# Tuning a nanobody against a transthyretin-like protein

The target is a transthyretin/hydroxyisourate hydrolase domain-containing protein from Actinomycetes, possibly just one domain of it. The binder is a 112-residue nanobody. Every structure and every effect on binding described here is computed, not measured.

Target sequence: MKLSIHITDSAFGVAAADVDVLLRCHVDGGWKDLVRGRTGADGTLAVWSGAPLESGVYQLVCDLDGYYAILGTVPLHPRAIVEFRVSDPVADLHLPLVVSSHSCLSYRGVS

Starting nanobody: EVQLVESGGGLVQAGGSLRLSCVASGITISGRYMAWYRQPPGNERDWVATITIDMIYYADSVKGRFTVSRDNAKNTLYLQMNSLEPEDTATYYCWDNYNQIWGQGTLVTVSS

Structure prediction before any mutation:
Amino acid sequence: MKLSIHITDSAFGVAAADVDVLLRCHVDGGWKDLVRGRTGADGTLAVWSGAPLESGVYQLVCDLDGYYAILGTVPLHPRAIVEFRVSDPVADLHLPLVVSSHSCLSYRGVS
Amino acid sequence: EVQLVESGGGLVQAGGSLRLSCVASGITISGRYMAWYRQPPGNERDWVATITIDMIYYADSVKGRFTVSRDNAKNTLYLQMNSLEPEDTATYYCWDNYNQIWGQGTLVTVSS
Repeated sequence: MKLSIHITDSAFGVAAADVDVLLRCHVDGGWKDLVRGRTGADGTLAVWSGAPLESGVYQLVCDLDGYYAILGTVPLHPRAIVEFRVSDPVADLHLPLVVSSHSCLSYRGVS
Repeated sequence: EVQLVESGGGLVQAGGSLRLSCVASGITISGRYMAWYRQPPGNERDWVATITIDMIYYADSVKGRFTVSRDNAKNTLYLQMNSLEPEDTATYYCWDNYNQIWGQGTLVTVSS
């Protein structure tokens, strides 16, 4: 199963590079950290690939404070948290995230 | 340049044990999604085990017999394989999810 994210900065229509991303899973009333990564120059990150990802509830936590600090801006959302379900049969997921200093938009993309 | 180098493979009798090593260079393995795969002769590469920040996952066929660990000081990923069976015969590969790279593999042969 493959899970990927693509972060775009809508203010200038450019890729949001070097955004820190954490994948975590919901287990027993809490969260367990799985993977940390950073978006590349094209704003993408291959978060999870190869191994099966168990059915359940997951979050992608994207550090917008860190990204916008380099740009000299304090964003309304210090982080974007995209909570999503993985269900059987497990399919590849691509999750675009469009951000600005005042907004976040997430949806399921075509992988 | 990121490289993964596996070692520790060899010939072992059924019921025996081996410990595989994957030495990483060009990256720090701490807190990373890394995995072991294996390719039996004439077959496709199969997932064996995954280590993440907080969770470790195993394929059903190896659960209870194999253990993944890492030594951050040596920048090395381990696969401890116990109670080996002839069906475990394969080339074993280390995988780094972030860089999407494989090691060269190490051959394990389990004789009956």

Residues are numbered sequentially along each chain, not by an antibody scheme.

The starting nanobody sits across the target's strands and an adjoining loop. Its CDR2 residues I53 and D54 form backbone-to-backbone hydrogen bonds with target L34 and D33, while its T52 and Y57 cover target L34 and W48. From CDR1, Y33 rests against target V35 and W48. In CDR3, N97 and Q100 hydrogen-bond to target S49, and framework residues Y37 and W47 meet the target loop from G50 to P52.

Each mutant is built on the running best, initially this design, and compared with it.

## D54Y

The predicted affinity of D54Y comes out far behind the starting design's. Binder D54 lies against target K32 and D33, bonded to the latter's backbone. The mutant cannot be placed with confidence, so it is only an inference that a bulky ring disturbs this pairing.

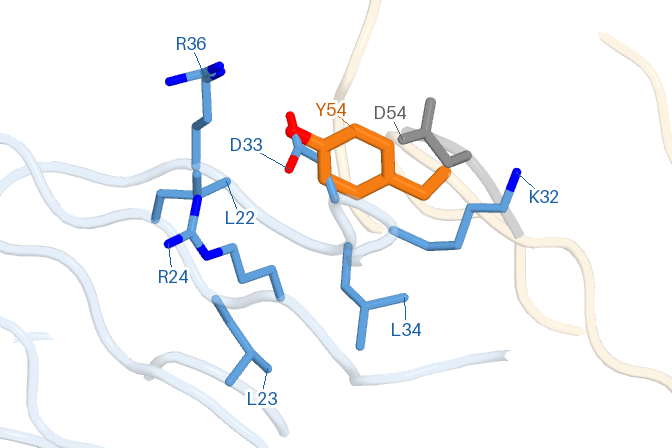
D54Y laid onto the earlier pose near target K32 and D33, with the old side chain gray, the new one orange and target residues blue. The close-ups each come from a single predicted structure, whose polar contacts are dashed; only those that persist from model to model count as bonds in the text.

## N97S

For N97S, the model expects binding to fall sharply. Binder N97 hydrogen-bonds to the backbone of target V47 and S49, and to the S49 side chain. Serine is also polar but may be too short to reach, and no reliable pose emerges.

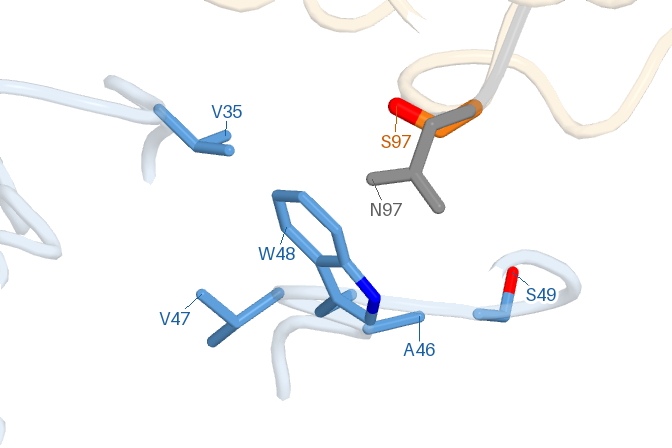
N97S laid onto the earlier pose beside target V47, W48 and S49.

## I53H

With I53H, the binder is predicted to hold the target far less firmly. Binder I53 lies along the target strand from D33 to R36. A flat, polar ring may fit there less well than a branched hydrocarbon, though the mutant's placement is uncertain.

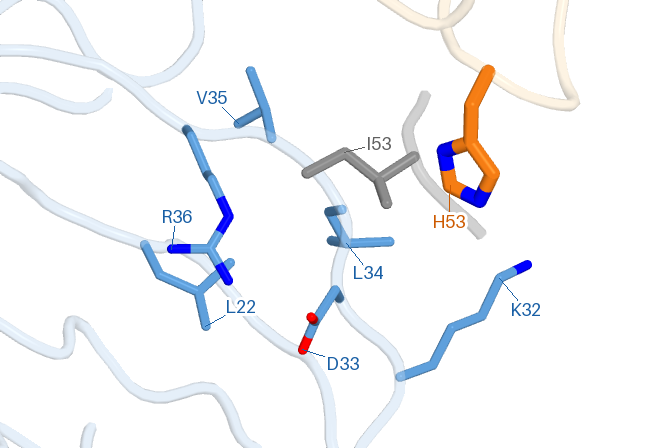
I53H beside target D33, L34, V35 and R36.

## T52V

Modelled binding deteriorates steeply with T52V. Binder T52 touches target L34 and W48. Valine is nearly the same shape, with a methyl replacing the hydroxyl, yet it yields no dependable complex. The hydroxyl may support the shape of CDR2, but the contacts don't explain the loss.

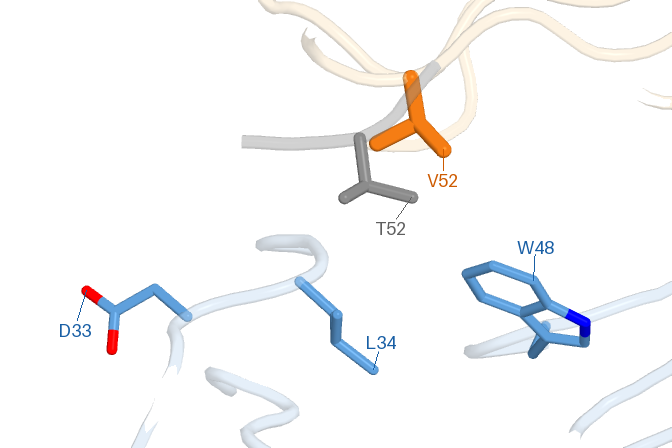
T52V beside target D33, L34 and W48.

## N97A

The N97A mutant underperforms the running best by a wide margin in predicted binding. Alanine's methyl cannot replace the amide's hydrogen bonds around target V47 and S49, and the docking is uncertain. Together with serine, it suggests that this position needs reach as well as polarity.

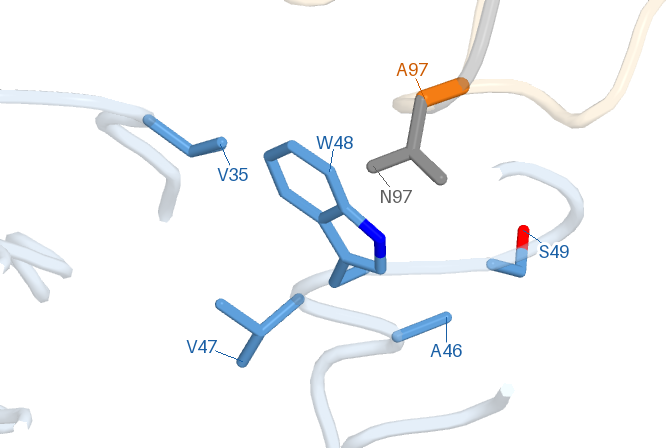
N97A laid onto the earlier pose near target V47, W48 and S49.

## D54E

Set against the running best, D54E comes out ahead in predicted affinity. Glutamate keeps aspartate's contacts with target K32 and D33, including the backbone pairing, and still sits near D33's negative charge. Its extra methylene may let the carboxylate settle more comfortably, but the contacts at this position show no clear cause. D54E is carried forward.

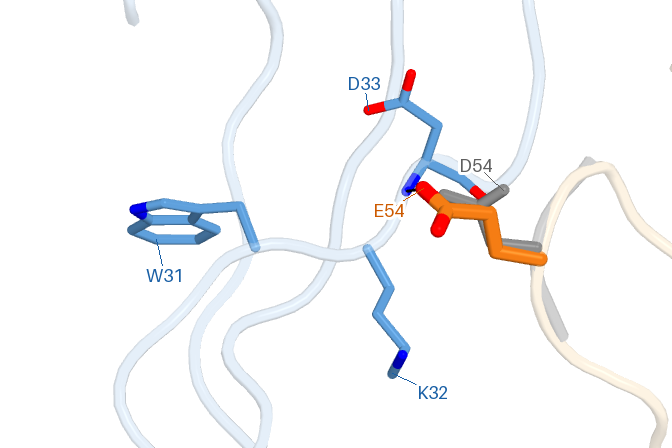
D54E beside target W31, K32 and D33.

## Q100S

The model expects binding to fall with Q100S. Binder Q100 hydrogen-bonds to target S49, whereas serine makes no lasting contact, probably because it is too short. Among other shifts, binder N97 loses its bond to the backbone of target V47, and binder M55 gains contact with target V27. Glutamine stays.

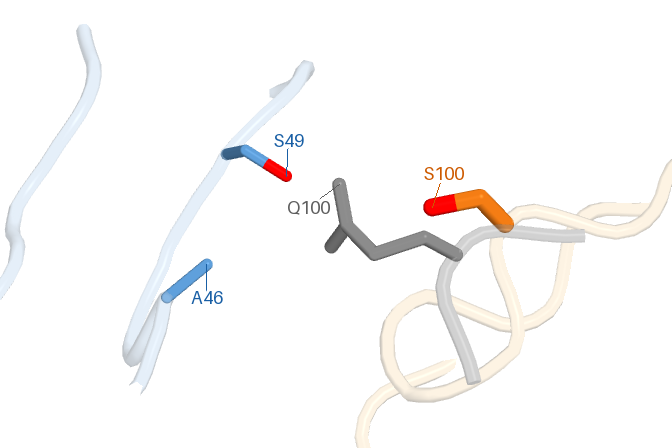
Q100S beside target A46 and S49.

## E54P+N97E

With E54P+N97E, the binder's computed hold is far weaker, and its position is unresolved. Proline lacks a backbone NH and could disrupt the pairing with target D33. Glutamate's charged side chain cannot donate hydrogen bonds to the backbone of target V47 and S49 as asparagine can. Either mutation, or both, could be responsible.

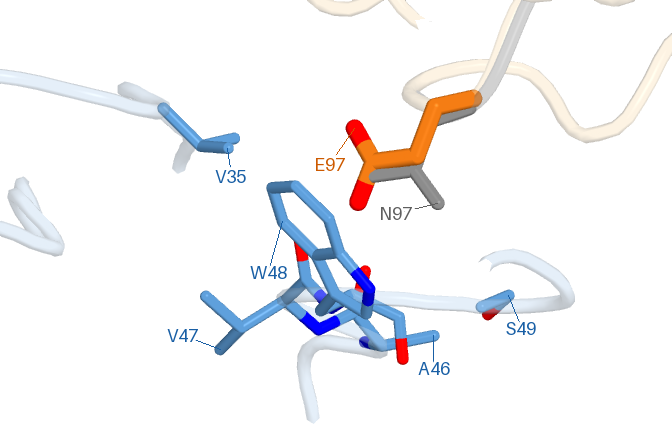
N97E laid onto the earlier pose near target V47, W48 and S49.

## Y33N

Predicted binding deteriorates greatly with Y33N. Asparagine still touches target V35 and W48 but loses tyrosine's hydrogen bond to the backbone of target S49. A new bond from binder Y37 to the backbone of target G50 does not compensate. A small polar amide is plausibly a poor partner for this greasy patch.

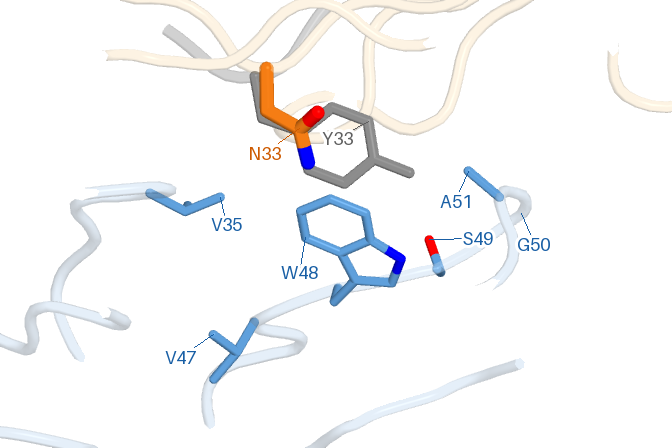
Y33N beside target V35, W48 and S49.

## T52L+I53T

In modelled binding, T52L+I53T badly underperforms the running best. It puts a larger side chain against target L34 and W48, and a smaller, more polar one along the target strand from D33 to R36. No trustworthy pose results, and this mutant cannot separate the two effects.

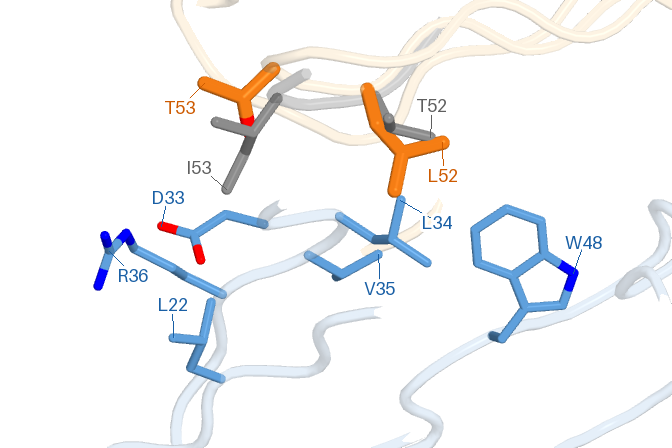
T52L+I53T laid onto the earlier pose near target L34, V35 and W48.

## T52S+E54D

The computed affinity of T52S+E54D comes out far behind, with no convincing placement on the target. E54D undoes the earlier gain beside target K32 and D33, but the starting design docks with that same aspartate. Suspicion therefore also falls on T52S, which removes a methyl group near target L34 and W48.

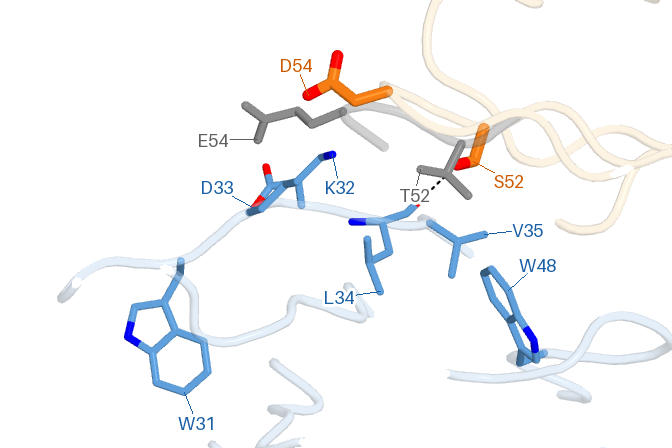
T52S+E54D beside target K32, D33, L34 and W48.

## Y33L+Y98E

For Y33L+Y98E, the model expects binding to rise. Binder L33 keeps the contact with target V35 and W48 while giving up the bond to the backbone of target S49. Binder E98 has no stable partner, where tyrosine touches target G37 and L45. Binder Y37 gains a bond to the backbone of target G50.

Leucine touches the same residues as asparagine does in Y33N, which hints that hydrophobic character matters more here than the lost bond. Neither mutation is tested alone, however, so neither can take the credit. Both join D54E in the running best.

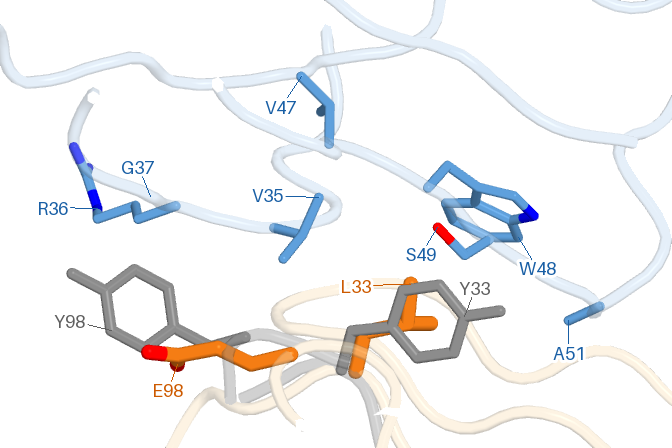
Y33L+Y98E beside target V35, G37, W48 and S49.

## Y57W

With Y57W, the binder is predicted to hold the target about as firmly. Tryptophan keeps tyrosine's contacts with target L34 and the target's own E54, and also reaches target W48 and L53. Binder M55 picks up target V27. The broader footprint brings no clear benefit, so tyrosine stays.

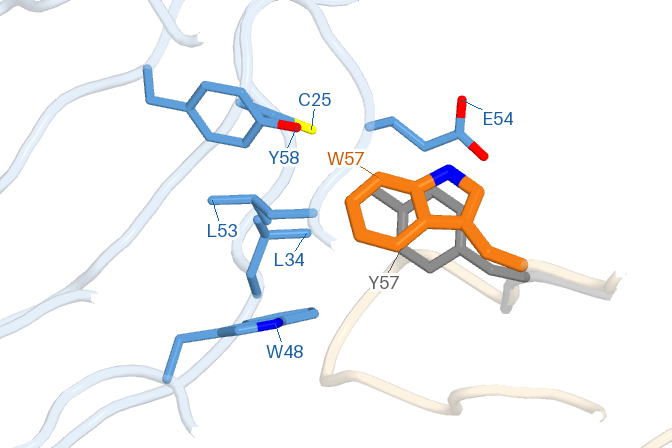
Y57W beside target L34, W48, L53 and E54.

## I53P

Computed binding deteriorates severely with I53P. The backbone of binder I53 pairs with that of target L34. Proline removes the NH and constrains the loop, which could break that pairing, although the modelled complex is too uncertain to confirm it.

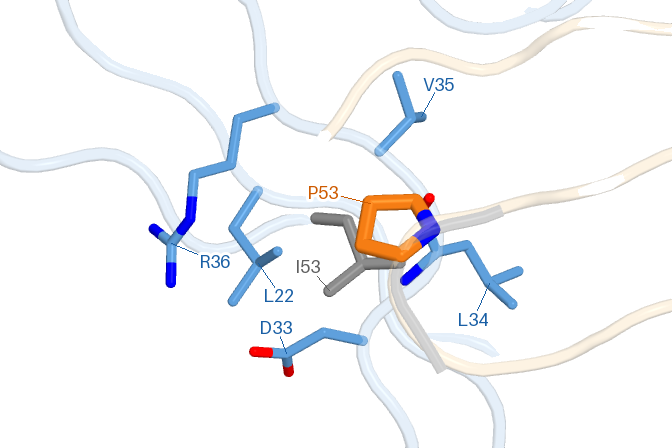
I53P laid onto the earlier pose along target D33 to R36.

## I53T

The I53T mutant's predicted binding underperforms the running best. Threonine retains contact with target D33 and L34, keeps the backbone pairing and even adds a hydrogen bond to L34's backbone. But it loses target V35 and R36, suggesting that isoleucine's nonpolar coverage is worth more than the extra bond.

This milder drop also hints that T52L contributes to the large loss in T52L+I53T, though the two mutants have different parent designs.

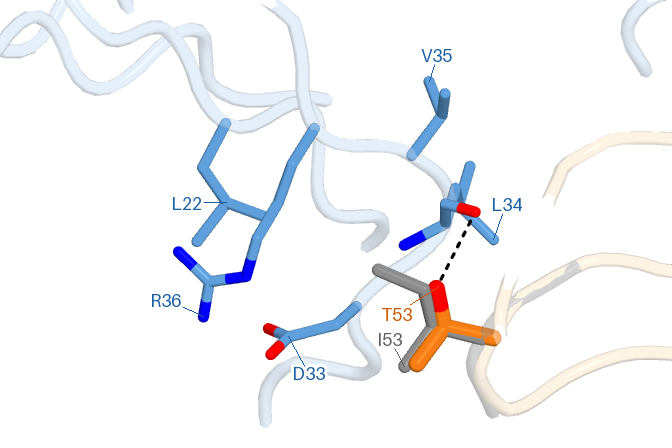
I53T beside target D33, L34, V35 and R36.

## N97H

The modelled affinity of N97H comes out ahead of the running best's. Asparagine in that design bonds to the backbone of target V47 and S49. Histidine gives up V47, bonds to both the backbone and side chain of S49, and leans against target W48 and S49. Binder M55 also gains contact with target V27. The ring probably helps by combining hydrogen bonding with a flat packing surface. N97H is carried forward.

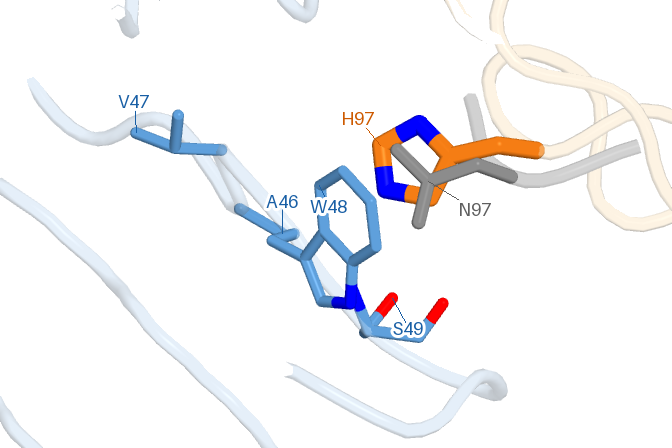
N97H beside target V47, W48 and S49.

## E54Y

For E54Y, the model expects binding to fall a long way. Glutamate's arrangement against target K32 and D33 gives way to an uncertain pose. This echoes D54Y and strengthens the inference that tyrosine is a poor fit at this part of the strand.

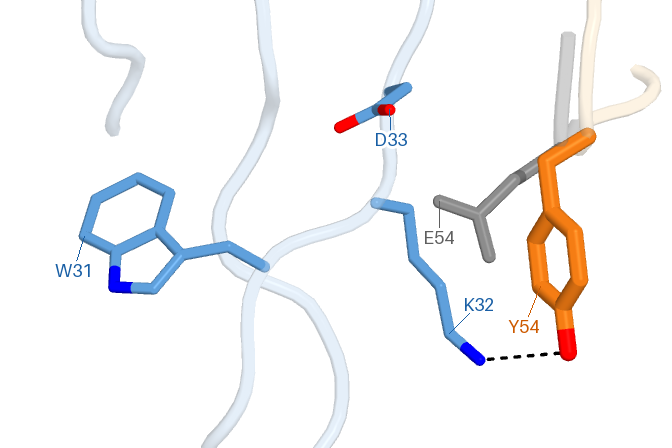
E54Y beside target W31, K32 and D33.

## T52I

With T52I, the binder is expected to grip the target much less firmly, and no credible pose is found. Isoleucine keeps threonine's branching beside target L34 and W48, but adds bulk and lacks the hydroxyl. As with valine, a hydrophobic side chain appears not to be enough. Threonine stays.

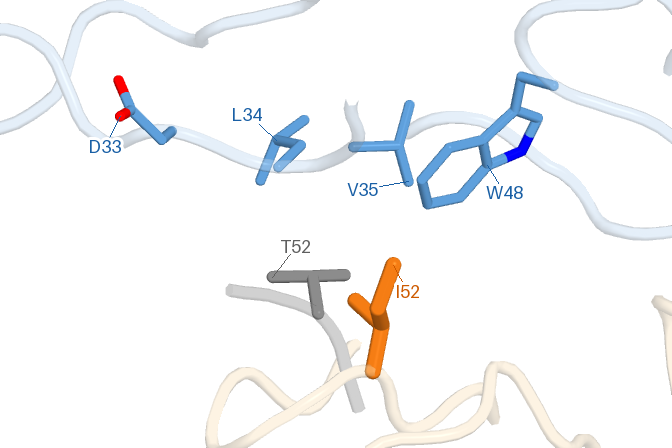
T52I beside target L34, V35 and W48.

## The final design

The best design overall is Y33L+D54E+N97H+Y98E. Its predicted binding is far better than the starting design's, and its interface is modelled with confidence.

Final sequence: EVQLVESGGGLVQAGGSLRLSCVASGITISGRLMAWYRQPPGNERDWVATITIEMIYYADSVKGRFTVSRDNAKNTLYLQMNSLEPEDTATYYCWDHENQIWGQGTLVTVSS

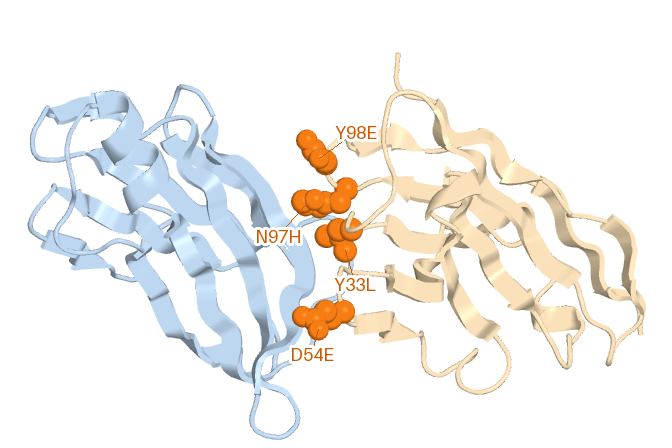
The whole final complex, with the target pale blue, the binder pale orange and the side chains that differ from the start as orange spheres.

## What this target wants from a binder

The predictions favor a CDR2 that pairs its backbone with target D33 and L34 and covers the nearby hydrophobic side chains. On the binder, that means small, hydroxyl-bearing threonine at 52, nonpolar isoleucine at 53 and glutamate in preference to aspartate at 54. Either tyrosine or tryptophan serves at 57.

Around target V35, W48 and S49, they favor a hydrophobic residue at binder position 33, a histidine that both packs and hydrogen-bonds at 97, and a polar side chain with glutamine's reach at 100. Tyrosine at binder position 98 appears dispensable, at least alongside Y33L.

They argue against proline or polar replacements at binder position 53, tyrosine at 54, asparagine at 33, short side chains at 97 or 100, and swapping threonine 52 for a pure hydrocarbon. Extra contacts alone do not ensure better predicted binding: the chemistry has to suit the patch it touches.